# Side-chain replacements in a nanobody designed against a bacterial PIN domain-containing protein

Target, a bacterial PIN domain-containing protein: MKSVYLIDSVILIDHLNGIKEATDWLLKNSERSVISVISRAEILAGIDQIDLKSTRLFLNTFQCYSIDEKIADKAAELRKKFRWKLPDAFQAAFAELNKISLVTRNTKDFRPEKHAFVFIPYTL

Starting nanobody, numbered sequentially along the chain: QVQLQESGGGLVQAGGSLRLSCAASGNTDSIVLMGWYRQAPGKEREFVAGILIFVITYADSVKGRFTISRDNAKNTVYLQMNSLKPEDTAVYYCAARSAETREKYWGQGTQVTVSS

Predicted structure:
Amino acid sequence: MKSVYLIDSVILIDHLNGIKEATDWLLKNSERSVISVISRAEILAGIDQIDLKSTRLFLNTFQCYSIDEKIADKAAELRKKFRWKLPDAFQAAFAELNKISLVTRNTKDFRPEKHAFVFIPYTL
Amino acid sequence: QVQLQESGGGLVQAGGSLRLSCAASGNTDSIVLMGWYRQAPGKEREFVAGILIFVITYADSVKGRFTISRDNAKNTVYLQMNSLKPEDTAVYYCAARSAETREKYWGQGTQVTVSS
């Protein structure tokens, strides 16, 4: 199945916090979605120990993109150009180099009218 | 592998209630999603209710009328369907997704018919 979505950490966090819009989106779209090691790290770092095993199982349902030098160089370029924090620059680099959409609620940094790779799945 | 067995379907008058059950067997330790989908004649299968790890969600069309619950000891999910409408008529399918295989498994379906 062809992946078309890179899920940003905020969407996964919304789901884990019980936000219906995030859960609904994930249930509909997860089979065409990937995550990155950036999001995997952010989620696992923020979850309580009691939920760690179930959260790892959840994250394991996604293909997970790893960082290499090509992604790192692109992230550096994007950070320099747009002044994004480095984790956000990596997410944008993954989306651009893999030609897929970054699914996020972070409209402060990721404006869909400025960046074609941005997809806003819901507003809260 | 995961096998799913639905039960509880039938014919009911509008405004009535039914309770569906879905028992999972096989390699159930890696199940991260269990839930219900439905397919009306001539329509695509649509999501109804699900438990994704520890979060419950519902389709807008059934919210407030249907309740999903899970008995982890029996590896069984239930769908309590209240205030049934003719629009709820469909084959209801249980689904489960495994983190280990990344596959979605389906039951054979149970018919729910709501007469006006």

All structures and binding effects here are model predictions, and experiments might show something different.

## Leu33His and Arg97Asp

The first trial combines Leu33His in CDR1 with Arg97Asp in CDR3. The variant ranks lower than the parent sequence, meaning the best design so far. Neither molecule can be placed reliably on the target, so no contact explains the difference.

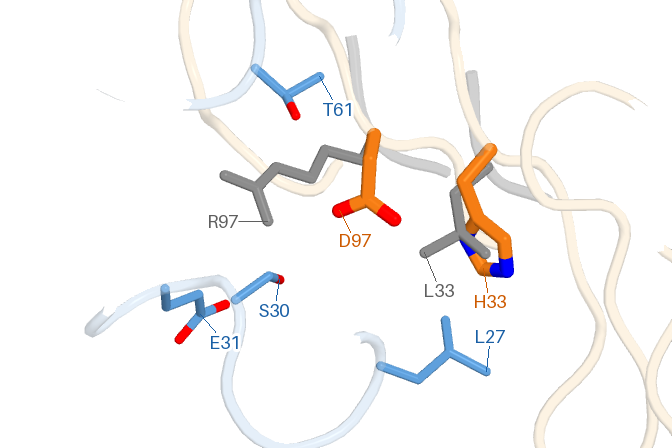
Leu33His and Arg97Asp with target Leu27, Ser30, Glu31 and Thr61, showing old side chains in gray, new ones in orange and target residues in blue. In every panel, a dashed line is a polar contact in that particular model; the description keeps to bonds found in a majority of the models.

## Leu52Gln

Leu52Gln, in CDR2, underperforms in silico. It exchanges a hydrophobic side chain for a polar amide, but the binding position is uncertain before and after, leaving the cause open.

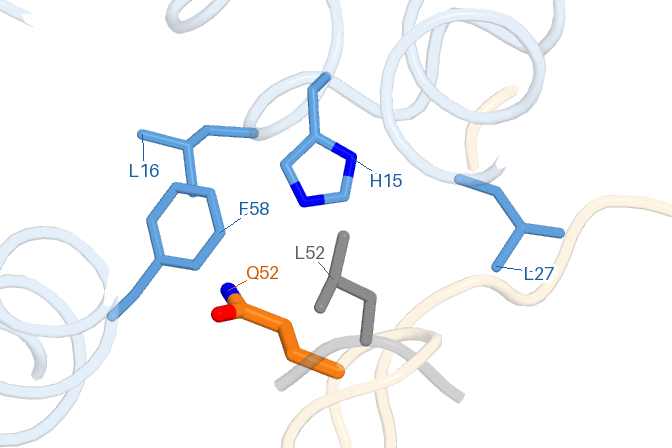
Leu52Gln with target His15, Leu16, Leu27 and Phe58.

## Thr57Tyr

The predicted effect of Thr57Tyr, also in CDR2, is negative. Tyrosine needs much more room than threonine, though without a dependable model of either complex a clash cannot be established.

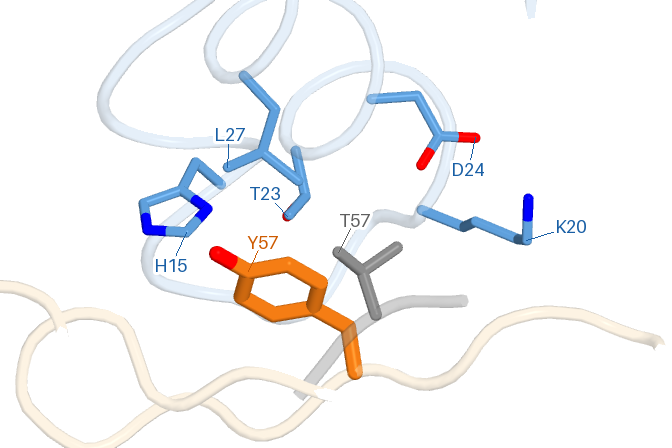
Thr57Tyr with target His15, Lys20, Thr23, Asp24 and Leu27.

## Tyr58Met

Tyr58Met is predicted to be tolerated, ranking about level with the parent sequence. Trading this CDR2 ring for a flexible chain leaves the nanobody's placement unresolved, and Tyr58 stays.

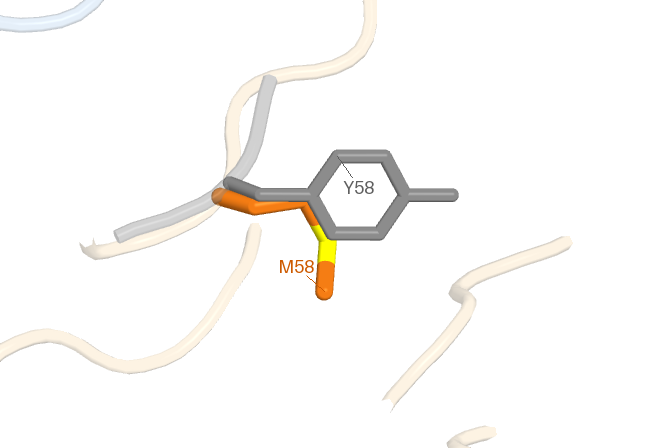
Tyr58Met, with no target residue near enough to be drawn.

## Phe54Trp

Phe54Trp, in CDR2, outperforms the parent sequence in silico and is carried forward. A well-defined complex now emerges. Trp54 rests against the target's helical residues Leu16, Asp51 and Ser54, and forms a hydrogen bond with the backbone of Leu16.

Tryptophan offers a broader ring than phenylalanine, plus an NH group that can donate a hydrogen bond. Together these plausibly anchor the loop in one orientation.

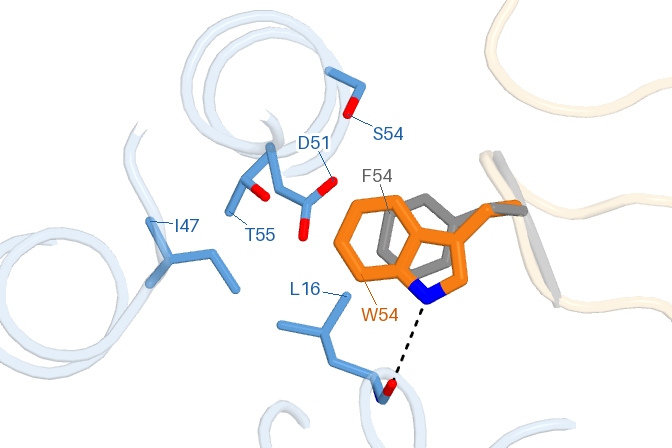
Phe54Trp with target Leu16, Ile47, Asp51, Ser54 and Thr55.

## Leu33Arg and Lys104Ile

Together, Leu33Arg in CDR1 and Lys104Ile in CDR3 are predicted to be very damaging. In the parent sequence, Leu33 lies against target Leu27, while Lys104 grazes target Leu27 and Glu31. The variant has no dependable binding position. A charge introduced beside a leucine could be costly, as could one removed beside a glutamate, and this trial cannot separate them.

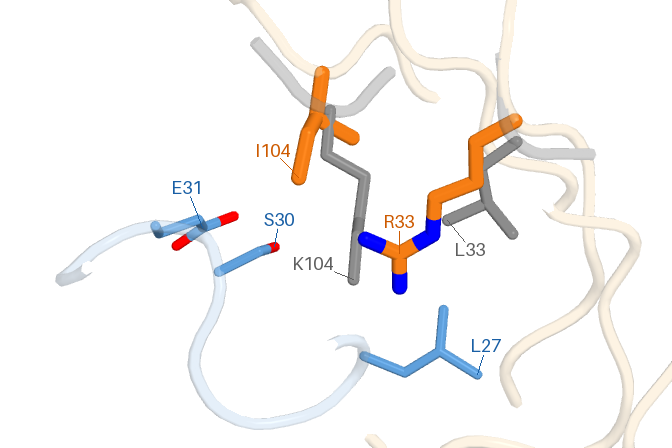
Leu33Arg and Lys104Ile with target Leu27, Ser30 and Glu31.

## Thr57His

Thr57His is computed to be strongly unfavorable. The binder's Thr57 sits against Thr23 on a target helix, and with histidine in its place the complex is no longer well defined. The larger ring may be hard to accommodate in this version of CDR2, though the contacts do not show why.

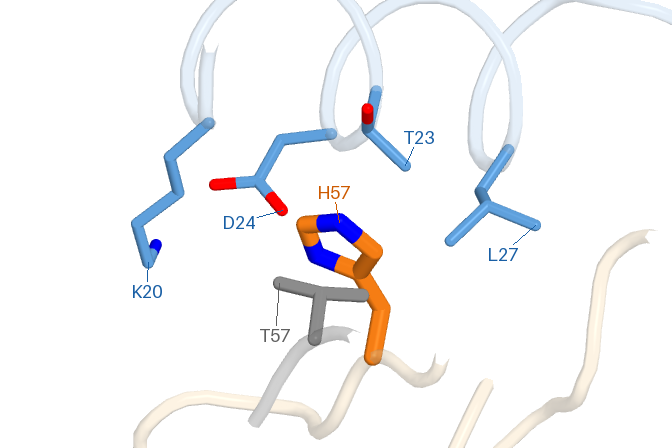
Thr57His with target Lys20, Thr23, Asp24 and Leu27.

## Arg97Asn

With Arg97Asn, the design ranks far lower. Arg97 reaches from CDR3 to a target loop, touching Ser30 and Glu31, and hydrogen-bonds to Ser30 and the backbone of Thr61. The variant cannot be placed with confidence. Asparagine may be too short to span these partners while offering little nonpolar surface in exchange.

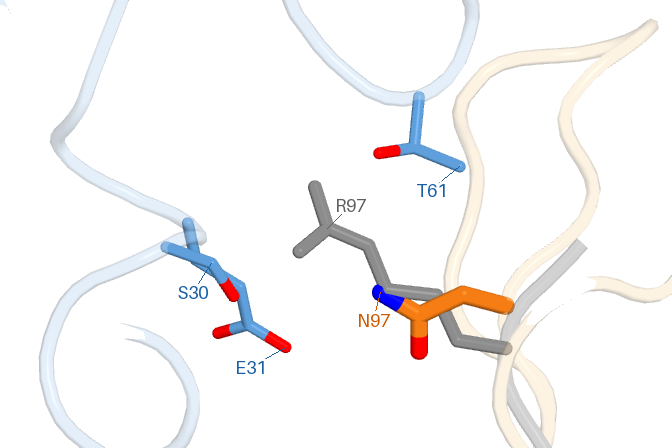
Arg97Asn with target Ser30, Glu31 and Thr61.

## Leu52Trp

Leu52Trp is predicted to be advantageous and joins the parent sequence. Leucine touches target His15 and Phe58; tryptophan keeps both and extends to Leu26 and Leu27. Elsewhere, binder Val55 gains contact with target Leu16, and binder Arg102 with target Phe62.

This largely hydrophobic, helical patch appears to have room for more than a leucine. Covering it with a broad ring would also make sense of the earlier result with glutamine, which is poorly suited to such a surface.

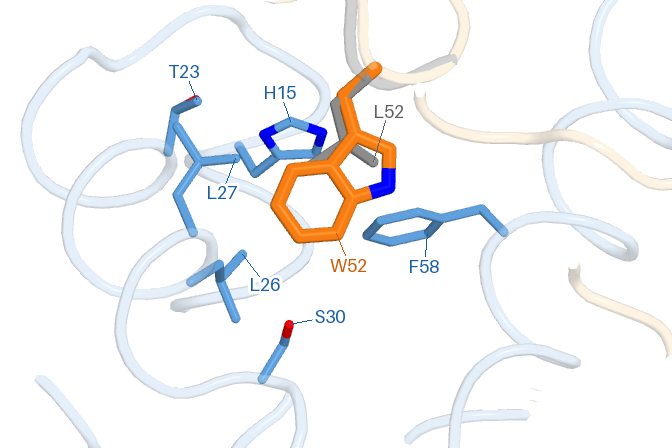
Leu52Trp with target His15, Thr23, Leu26, Leu27, Ser30 and Phe58.

## Arg102Ser and Lys104Tyr

The CDR3 pair Arg102Ser and Lys104Tyr has a large negative predicted effect. Arg102 lies along target Thr61, Phe62 and Gln63 and hydrogen-bonds to the backbone of Asn60. Serine manages only a hydrogen bond to the Thr61 backbone. Tyr104 meets target Glu31 more fully than lysine did, but binder Leu33, Arg97 and Ala99 lose contact with target Leu27, Glu31 and Asn60, respectively.

Losing arginine's reach is a plausible cause, although the two replacements are not tested separately.

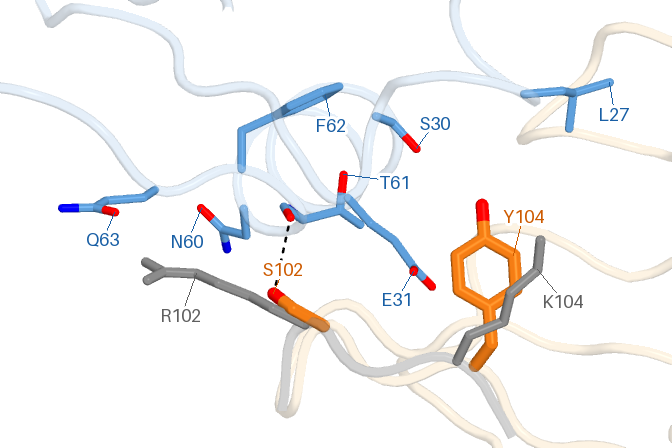
Arg102Ser and Lys104Tyr with target Leu27, Ser30, Glu31 and Asn60 through Gln63.

## Asp29Asn

Asp29Asn, in CDR1, underperforms by a wide margin in silico. Aspartate only brushes target Leu57, and asparagine has no consistent partner. Binder Arg97 also loses its contact with target Glu31. These small differences hardly explain the outcome; the lost charge may matter indirectly, perhaps through loop shape.

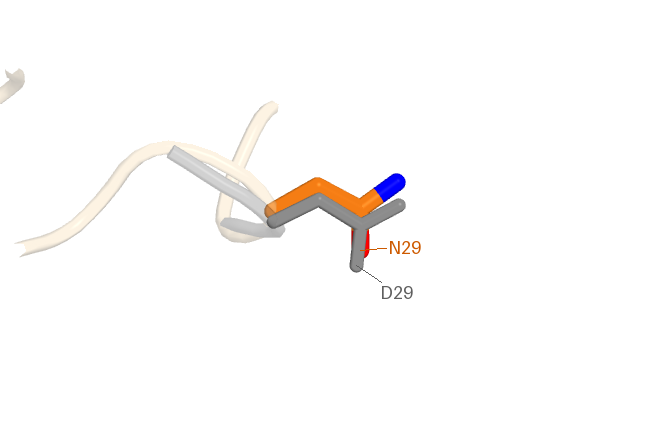
Asp29Asn, with no target residue within drawing range.

## Val55Gln

Val55Gln is computed to be highly unfavorable. This CDR2 valine nestles against target His15 and Leu16, and the glutamine variant has no reliable pose. A compact, nonpolar side chain probably suits that spot better than a longer amide, which needs hydrogen-bond partners when buried.

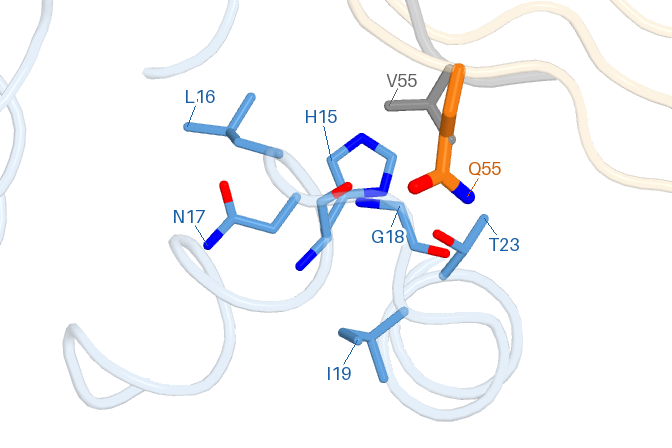
Val55Gln, superimposed on the parent sequence's pose, with target His15 through Ile19 and Thr23.

## Val32Met

The predicted effect of Val32Met, in CDR1, is strongly negative. Valine contacts the target's helical Leu57, whereas the methionine variant's position is uncertain. Since both residues are hydrophobic, shape is the likelier issue: methionine is longer and more flexible than the branched valine.

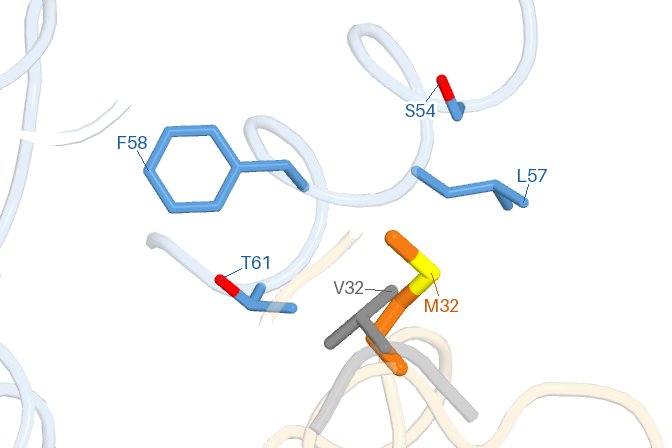
Val32Met with target Ser54, Leu57, Phe58 and Thr61.

## Thr57His in the Trp52 background

Thr57His, now made in a parent sequence carrying Trp52, ranks far higher and is retained. Threonine touches only target Thr23. Histidine keeps that contact, reaches Lys20 and hydrogen-bonds to Asp24, a good match between a polar ring and a polar helix face. The gain comes even though binder Leu33 loses contact with target Leu27, and binder Arg97 with Glu31.

The two Thr57His trials differ only at binder position 52. Trp52 may seat CDR2 so that histidine can meet these partners. A replacement rejected in one background can therefore be worth testing in another.

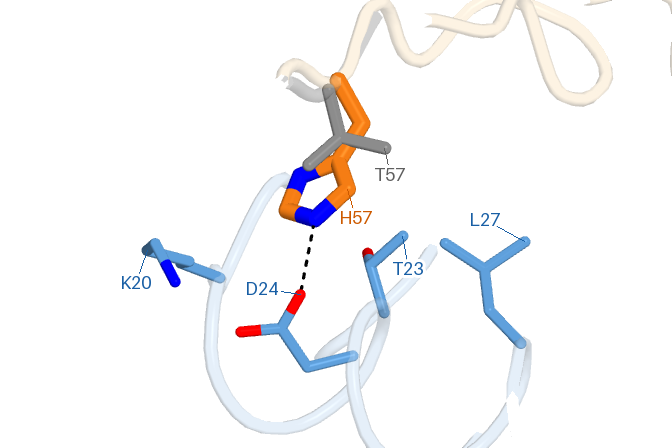
Thr57His in the Trp52 background, with target Lys20, Thr23, Asp24 and Leu27.

## Leu33Ile and Ala99Ser

Combining Leu33Ile in CDR1 with Ala99Ser in CDR3 is predicted to be severely damaging. Binder position 33 shifts from a glancing contact with target Leu27 to a contact with Phe58. Ser99 keeps alanine's partners, target Leu57 and Asn60, while binder Val32 loses target Thr61.

Isoleucine's different branching might displace CDR1, or serine's hydroxyl might sit poorly beside a leucine. The contacts do not settle which matters.

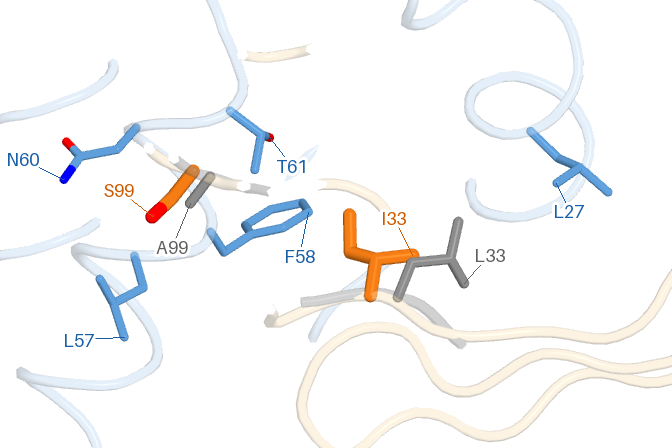
Leu33Ile and Ala99Ser with target Leu27, Leu57, Phe58, Asn60 and Thr61.

## Arg102Asp

Arg102Asp ranks far below the parent sequence. Arginine's hydrogen bond to the target Asn60 backbone and its contacts from Thr61 to Gln63 give way to an unresolved complex. Aspartate is short and cannot ordinarily donate a hydrogen bond to a backbone carbonyl. Like the earlier serine variant, it suggests that this site favors a long donor.

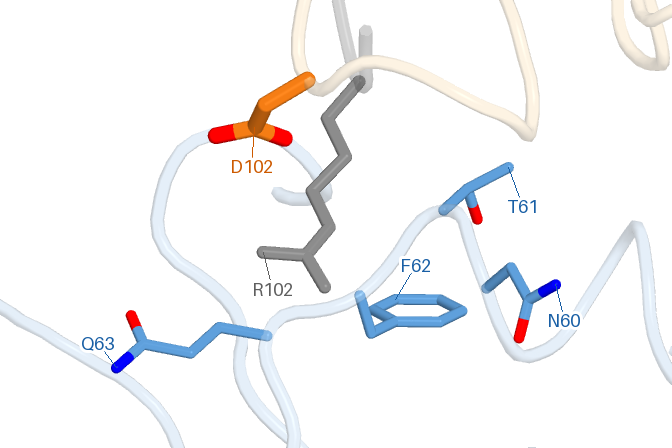
Arg102Asp with target Asn60, Thr61, Phe62 and Gln63.

## Arg97Leu and Lys104Tyr

Arg97Leu and Lys104Tyr, both in CDR3, are together computed to be favorable and enter the parent sequence. Arg97's hydrogen bonds to target Ser30 and the Thr61 backbone are exchanged for leucine's contact with Thr61. Lys104's salt bridge to target Glu31 becomes a contact made by the tyrosine. Binder Trp52 gains target Thr23, and binder Arg102 now hydrogen-bonds to the backbone of target Phe62 instead of resting against that residue.

Close packing may compensate for polar bonds that compete with water, and leucine supplies nonpolar surface that asparagine lacks. Neither replacement can take the credit alone. Tyr104 is, however, compatible with a gain, which adds to the suspicion that Ser102 caused the earlier pair's loss.

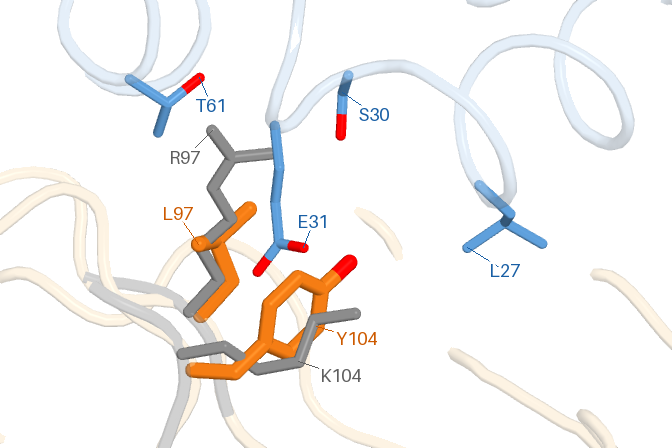
Arg97Leu and Lys104Tyr with target Leu27, Ser30, Glu31 and Thr61.

## Leu97Phe

Leu97Phe underperforms markedly in silico. Both side chains contact target Thr61, but the surrounding interface rearranges. Binder Ile53 and Trp54 gain target Leu57 and Ser54, respectively, while Trp52 loses target Thr23 and Ala99 trades target Leu57 for Asn60. The bulkier ring may shift the nanobody into a poorer fit despite the new contacts.

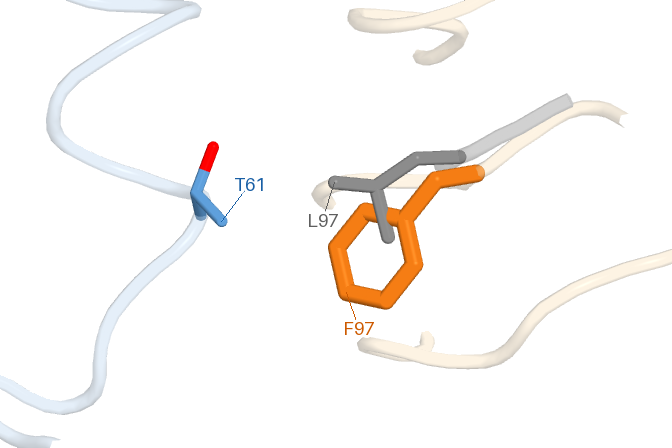
Leu97Phe with target Thr61.

## What the predictions favor for this target

The best design carries Leu52Trp, Phe54Trp, Thr57His, Arg97Leu and Lys104Tyr. It ranks far above the starting nanobody and has a confidently predicted interface.

Final sequence: QVQLQESGGGLVQAGGSLRLSCAASGNTDSIVLMGWYRQAPGKEREFVAGIWIWVIHYADSVKGRFTISRDNAKNTVYLQMNSLKPEDTAVYYCAALSAETREYYWGQGTQVTVSS

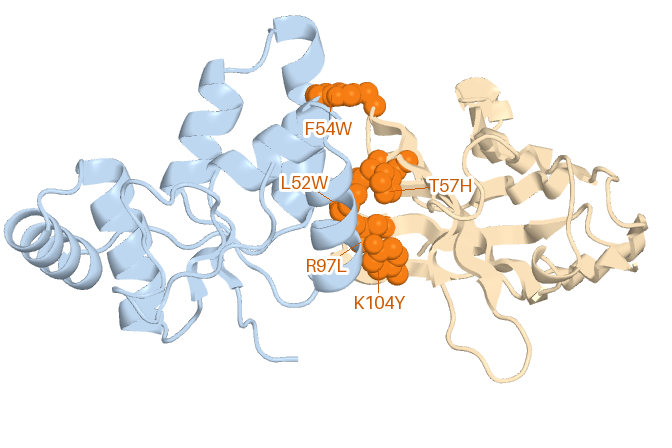
The final complex, with the target in pale blue, the binder in pale orange and side chains that differ from the start as orange spheres.

The predictions favor large aromatic residues in CDR2. Trp52 covers target His15, Thr23, Leu26, Leu27 and Phe58, while Trp54 lies against target Leu16 and Asp51 and bonds to the Leu16 backbone. With Trp52 present, binder His57 suits the polar face formed by target Lys20, Thr23 and Asp24. The framework contributes too, with Phe47 against target Leu27 and Asp60 in a salt bridge with target Lys20.

Compact nonpolar side chains are preferred at binder positions 55, beside target His15 and Leu16, and 32, beside target Leu57 and Thr61. In CDR3, the models favor a long hydrogen-bond donor, Arg102, for the target backbone at Asn60 and Phe62. They also favor Leu97 and Tyr104 as a pair, against target Thr61 and Glu31.

The replacements to avoid, by these predictions, are glutamine at binder position 52 or 55, methionine at 32, a short side chain at 102, and asparagine or phenylalanine at 97. Asp29 is also best kept, even though its role is unexplained.